# Minibinder variants against a chorismate mutase domain-containing protein

The target is a chorismate mutase domain-containing protein from Actinomycetota.

Target sequence: MAGTTMNDDPLIRQLRQQISDTDRAIVDSLNARLRLVARLKSYKESRGIGFVDPEREEWMLQYLQRANRGPLSTEGLKELFEEILDLTKREVARGENVS

Starting binder: STLREDLREFLRVTRSELSGNPAAVAVLDEALRELEASGTEDAEELAAFLSSVRKRLAAKVSDDEFAAVMFAEERVLGDKLPLY

The predicted pose of the binder on its target:
């Protein structure tokens, strides 16, 4: 009884492990997304496919906002999604330079 | 297929999927008439048309129906849509 520390709390250990697993899943999902975008970009460029759709990103954000069940806020999702898109553009461009 | 042909197909598929929503069907029927009357193949004009249809539908659909529109757009237009 007297030997229990905060590091021995089973609920804390379980939650910390679940958060860690979730963090890895987020990173895995971002990497999977980057690979898909890079492949799609390469494929479309080789075929000359595409048109300018300046509202595409906002349209996708509306979809994500309507699908969002929380607790992530509307504002938080917008900030995150815009950062993911910006990062994607930079990371795909970096991969082309390395090749 | 051309962008115009793909937009026509997108409108038809979406109309079928939203057949239980009369307000959305009315938007899609009007959009089909506008597309046929236009005759344009200009990509900038067709992109503006798609933007207009998106705005009109968004006002008339539930969240689940919005997802259905999004998936129809990806299915039919995806090979022509920008990456993001």
């Amino acid at each position: 009884m007297a030997g229990t520390t905060m590091n021995d709390d089973p609920l804390i250990r379980q939650l910390r492990q679940q958060i860690s697993d979730t963090d890895r899943a987020i990173v895995d999902s971002l990497n999977a997304r980057l690979r898909l975008v890079a492949r799609l970009k390469s494929y479309k460029e080789s075929r000359g496919i595409g048109f300018v759709d300046p509202e595409r990103e906002e349209w996708m954000l509306q979809y994500l906002q309507r699908a969002n069940r929380g607790p992530l806020s509307t504002e938080g999702l917008k900030e995150l999604f815009e950062e993911i898109l910006d990062l994607t553009k930079r990371e795909v461009a970096r991969g082309e330079n390395v090749s | 297929s051309t962008l115009r042909e793909d937009l026509r197909e997108f409108l038809r598929v979406t109309r079928s999927e939203l057949s239980g929503n009369p307000a959305a069907v009315a938007v899609l029927d009007e959009a089909l008439r506008e597309l046929e009357a236009s005759g344009t193949e200009d990509a900038e004009e067709l992109a503006a048309f798609l933007s207009s249809v998106r705005k009109r539908l968004a006002a008339k659909v539930s969240d689940d129906e919005f997802a259905a529109v999004m998936f129809a757009e990806e299915r039919v237009l995806g090979d022509k849509l920008p990456l993001y």

All structures and binding outcomes here are computed predictions, not measurements.

## Round 1

Q: What does the binder replacement S62N do?

A: It is computed to be neutral, so the starting design remains the parent, the best design so far. Serine and asparagine at this loop position both only graze target Arg66.

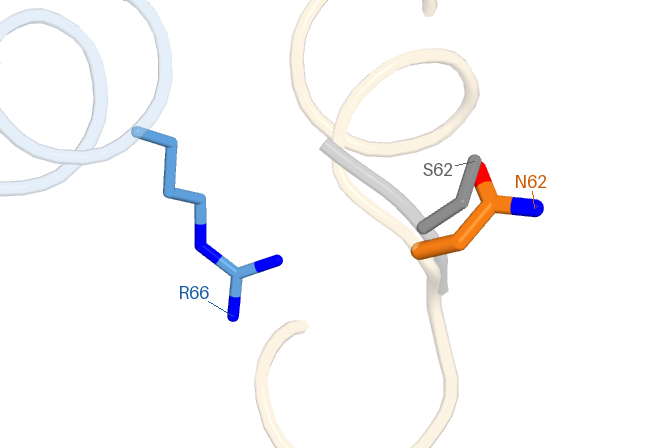
S62N beside target Arg66, with the old side chain gray, the new one orange and target residues blue. In every panel, a dashed line is a polar contact in that particular model; the text counts only contacts that most of the models share.

## Round 2

Q: How do E74P and Y84L fare together?

A: They are expected to hurt and are dropped. In the parent, Glu74 forms a salt bridge with target Arg56, and Tyr84 rests against target Val37, Glu57, Leu85, Thr88 and Lys89. The variant cannot be placed reliably, perhaps because proline removes the charge and distorts helix 4.

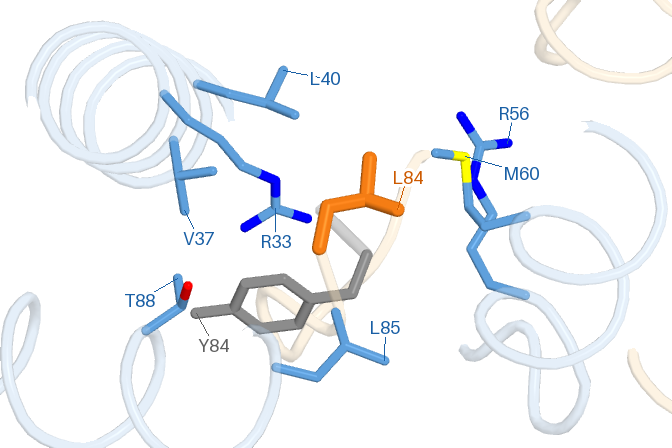
Y84L with target residues including Val37, Leu85 and Thr88.

## Round 3

Q: Does G78D, in helix 4, change anything?

A: Little difference is expected, and the parent stays. Either residue hydrogen-bonds to target Lys44 through its backbone, which may explain the tolerance. Binder Tyr84 loses contact with target Glu57 at no evident cost.

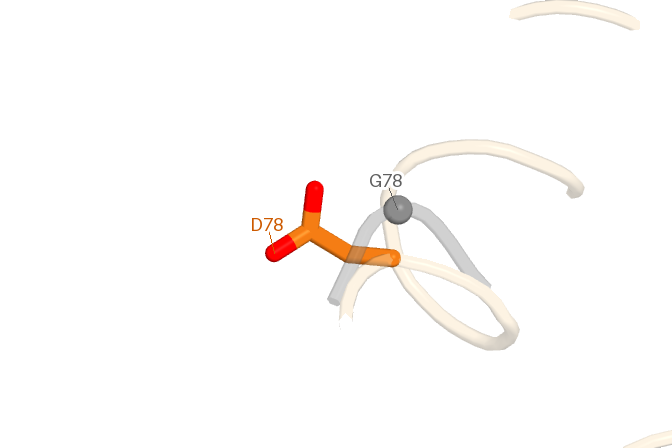
G78D, with no target residue near enough to draw.

## Round 4

Q: What comes of pairing K80F with Y84N?

A: The pair is computed to be favorable and gives the new parent. Binder Lys80 lies against target Phe51 and shares a backbone hydrogen bond with it, whereas Phe80 only brushes target Gly50 and Phe51. Binder Asn84 keeps just target Leu85 from the tyrosine's patch. These thinner contacts do not explain the gain.

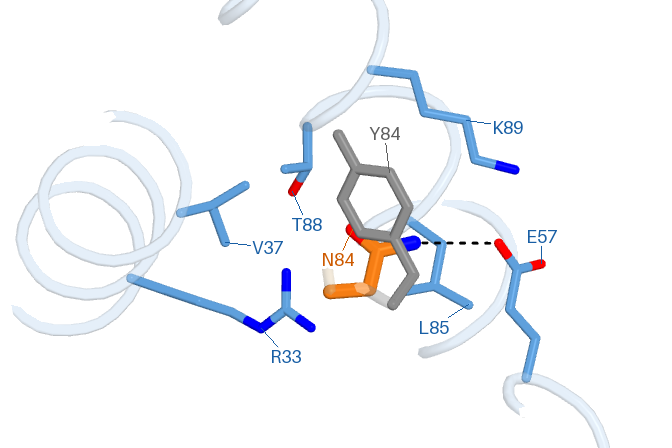
Y84N with target residues including Val37, Glu57 and Leu85.

## Round 5

Q: What about R54M with L81F?

A: This is expected to hurt greatly, so the parent stands. Its Arg54, in helix 3, pairs with target Asp53 and lies against Trp59, though near the like-charged target Arg56. Its Leu81 touches target Arg56 and makes a backbone hydrogen bond to target Lys44. The variant has no dependable pose, possibly because methionine cannot supply the salt bridge.

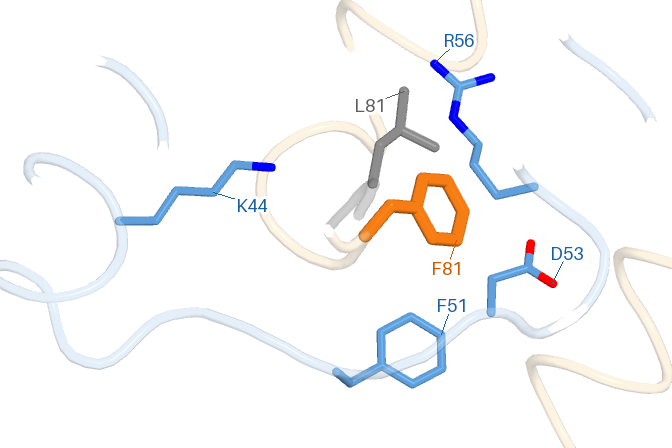
L81F with target Lys44, Phe51, Asp53 and Arg56.

## Round 6

Q: How does helix 4 respond to D63Y, F66Y and G78D?

A: The set is computed to be highly unfavorable and is discarded. In the parent, Asp63 forms a salt bridge with target Arg66, Phe66 nestles among target Trp59, Gln62, Tyr63 and Arg66, and the Gly78 backbone bonds to target Lys44. The new contacts are uncertain. Since G78D alone is neutral in round 3, the lost charge at 63 and added hydroxyl at 66 are likelier causes.

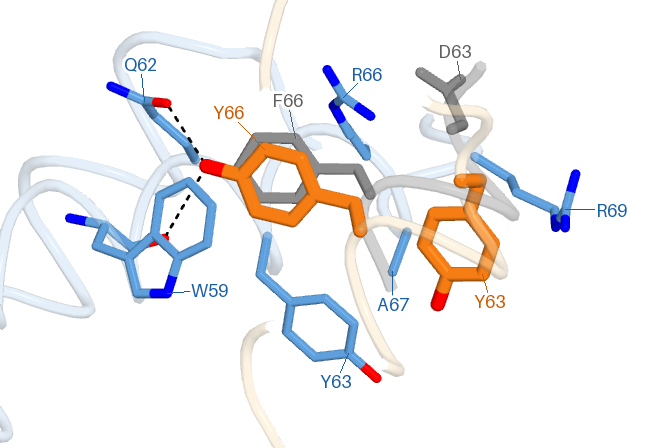
F66Y and D63Y with target residues including Trp59, Tyr63 and Arg66.

## Round 7

Q: What is the effect of R54L plus V61E?

A: They are expected to hurt badly, and neither is kept. No trustworthy pose emerges. Leucine cannot reproduce binder Arg54's salt bridge to target Asp53. Binder Val61 bonds to target Arg66 through its backbone, and glutamate might unsettle that loop.

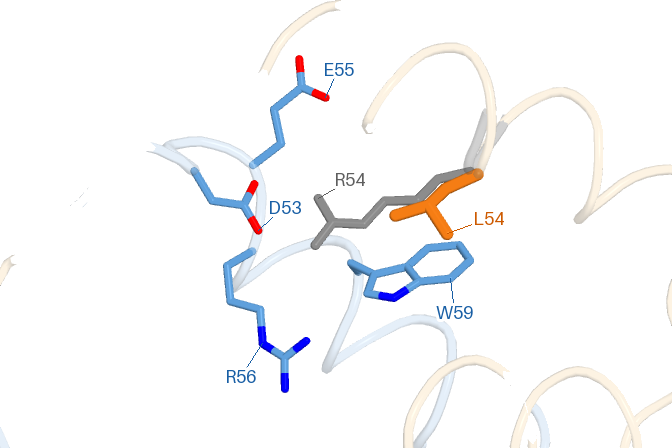
R54L overlaid on the parent's pose, with target Asp53, Glu55, Arg56 and Trp59.

## Round 8

Q: Where do R54V, D63W and L81E lead?

A: The result is computed to be strongly unfavorable, leaving the parent in place. Its placement is uncertain, but the replacements remove the charged partners of target Asp53 and Arg66, plus the leucine lying against target Arg56. Every variant lacking binder Arg54 fares very poorly, though none changes it alone.

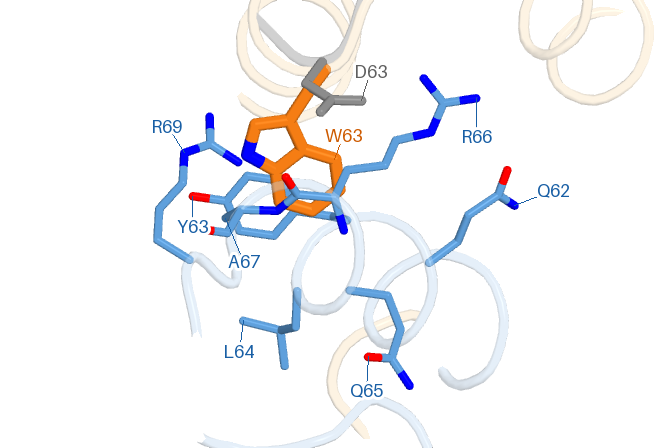
D63W overlaid on the parent's pose, with target residues including Gln62, Tyr63 and Arg66.

## Round 9

Q: What does N84W do at the binder's C-terminus?

A: It is expected neither to help nor to hurt, so Asn84 stays. Asparagine touches target Leu85, while tryptophan meets target Thr88, Lys89 and Val92 and hydrogen-bonds to Glu57 and, through its backbone, Arg33. Extra contacts may count for little at a potentially mobile chain end.

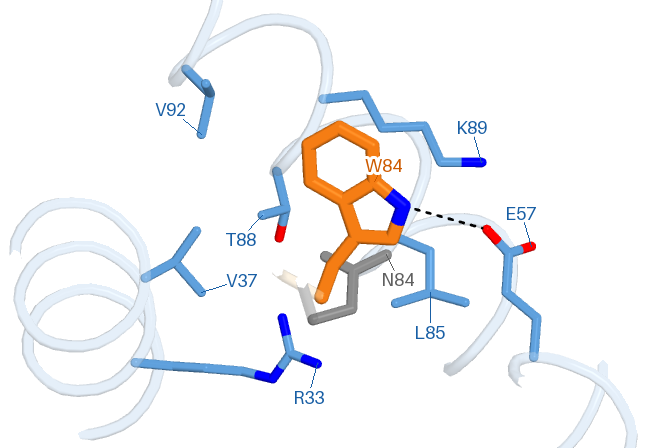
N84W with target residues including Arg33, Glu57, Lys89 and Val92.

## Round 10

Q: How do V61K, F66E and P82L perform?

A: They are expected to hurt severely and are set aside. The parent's Val61 backbone bonds to target Arg66, its Phe66 sits by target Trp59 and Tyr63, and its Pro82 touches target Phe51, Asp53 and Arg56. The variant's pose is unresolved. Putting a charge into the aromatic patch is one plausible cause, and loosening the proline-containing loop is another.

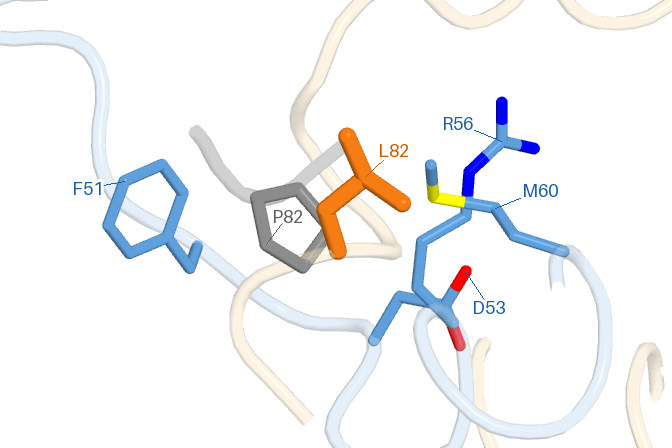
P82L overlaid on the parent's pose, with target Phe51, Asp53, Arg56 and Met60.

## Round 11

Q: What happens with L3P and E73Q?

A: The pair is computed to be unfavorable and is dropped. Binder Gln73 keeps glutamate's hydrogen bond to target Trp59 but loses the packing there and the salt bridge to target Arg56. Binder Pro3 gains contact with target Phe51 but may disturb helix 1. Binder Met70 and Gly78 also let go of target Trp59 and Lys44, respectively.

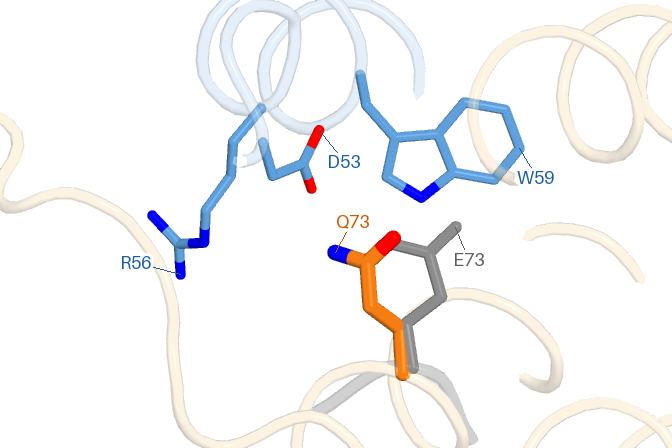
E73Q with target Asp53, Arg56 and Trp59.

## Round 12

Q: What follows from A67L, V69I and M70G in helix 4?

A: They are expected to hurt, so the parent holds. Binder Leu67 keeps target Tyr63 and adds target Ala67, but binder Ile69 loses valine's contact with target Trp59. Where binder Met70 covers target Trp59, Met60 and Tyr63, glycine only skims Tyr63. That lost nonpolar cover may outweigh contacts gained elsewhere.

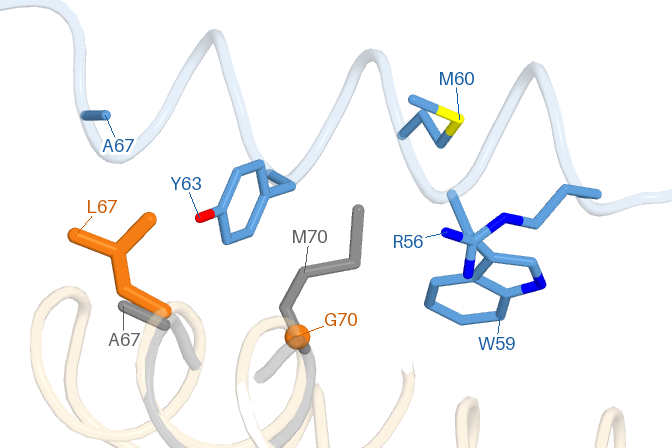
M70G and A67L with target residues including Trp59, Met60, Tyr63 and Ala67.

## Round 13

Q: How does D63S fare alone?

A: It is computed to be unfavorable, and binder Asp63 stays. Aspartate lies against target Arg66 in a salt bridge, while the short, neutral serine hardly reaches it. This suggests the charge pair matters, although binder Phe71 also loses contact with target Tyr63.

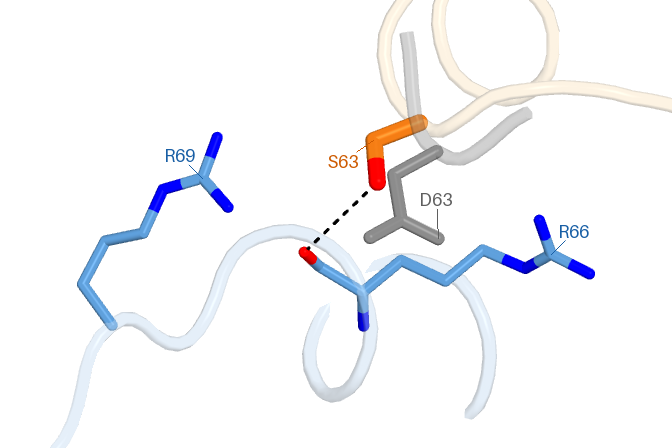
D63S with target Arg66 and Arg69.

## Round 14

Q: What does L3G do in helix 1?

A: It is expected to hurt and is not kept. Neither residue touches the target consistently, so the effect is probably indirect, perhaps through a less stable helix. Binder Phe71 parts from target Tyr63, while binder Ser62 gains a backbone hydrogen bond to target Arg66.

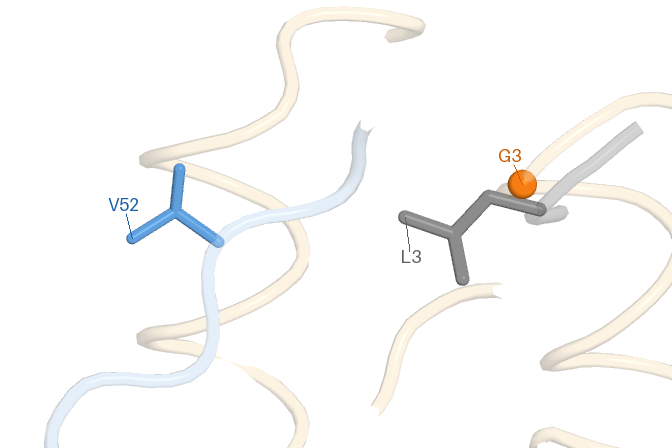
L3G with target Val52.

## Round 15

Q: What about L83Y in the binder's tail?

A: It is expected to help and joins the parent. Tyrosine keeps leucine's contacts with target Leu40 and Lys41 and extends to Val37. The larger ring probably covers this partly nonpolar helix surface more fully.

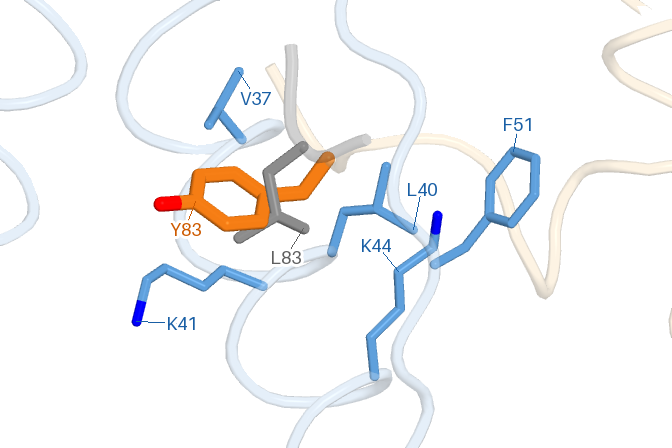
L83Y with target residues including Val37, Leu40 and Lys41.

## Round 16

Q: How do K55N, M70Y and Y83W work together?

A: They are computed to be favorable and are carried forward. Binder Tyr70 retains target Trp59, Met60 and Tyr63, adding packing and a hydrogen bond with target Arg56. Binder Trp83 keeps the tyrosine's contacts and reaches target Lys89, and the binder's Asp79 backbone now bonds to target Lys44. K55N gives up a salt bridge to target Glu55. Broader aromatic cover may outweigh that loss, but no single replacement can be credited.

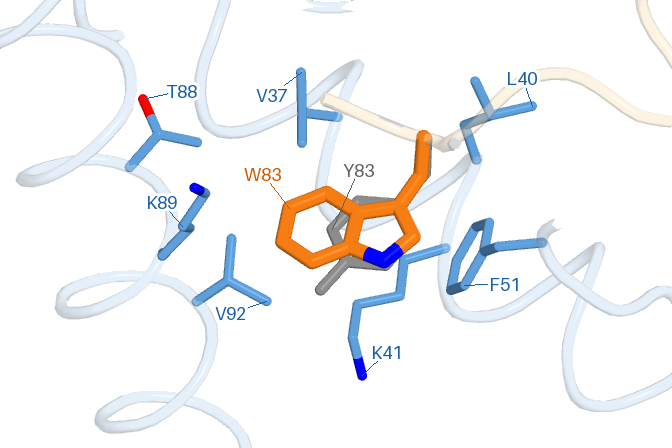
Y83W with target residues including Val37, Leu40, Lys41 and Lys89.

## What this target wants from a binder

The best design carries K55N, M70Y, K80F, L83W and Y84N, and is predicted to bind far better than the start, with a confidently modelled interface.

Final sequence: STLREDLREFLRVTRSELSGNPAAVAVLDEALRELEASGTEDAEELAAFLSSVRNRLAAKVSDDEFAAVYFAEERVLGDFLPWN

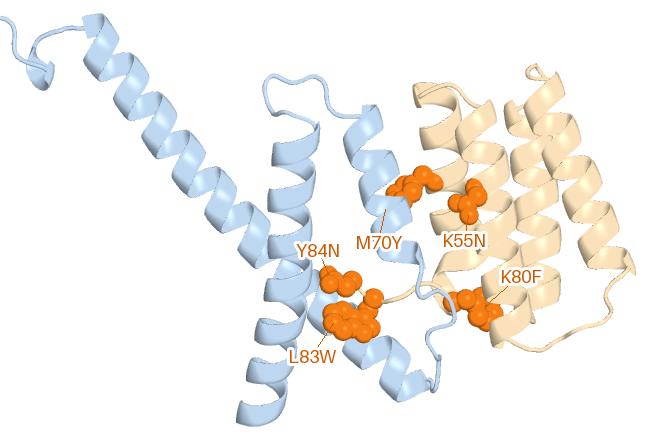
The final complex, with the target pale blue, the binder pale orange and side chains that differ from the start as orange spheres.

The predictions favor large nonpolar or aromatic side chains over target Trp59, Met60 and Tyr63, supplied here by binder Phe66 and Tyr70. They also favor an aromatic at binder position 83, against target Val37, Leu40 and Lys41.

Around these patches they favor complementary charges: binder Asp63 for target Arg66, binder Glu73 and Glu74 for target Arg56, and binder Arg54 for target Asp53. Of these charges, only Asp63 is tested alone. Binder backbone hydrogen bonds to target Lys44 and Arg66 round out the interface.

Binder positions 62, 78 and 84 tolerate the single replacements tried without predicted gain. The predictions argue against removing those charge pairs or putting glycine at position 3. Less directly, from combined replacements, they also disfavor proline in the helices, glycine at 70 and added polarity at 66.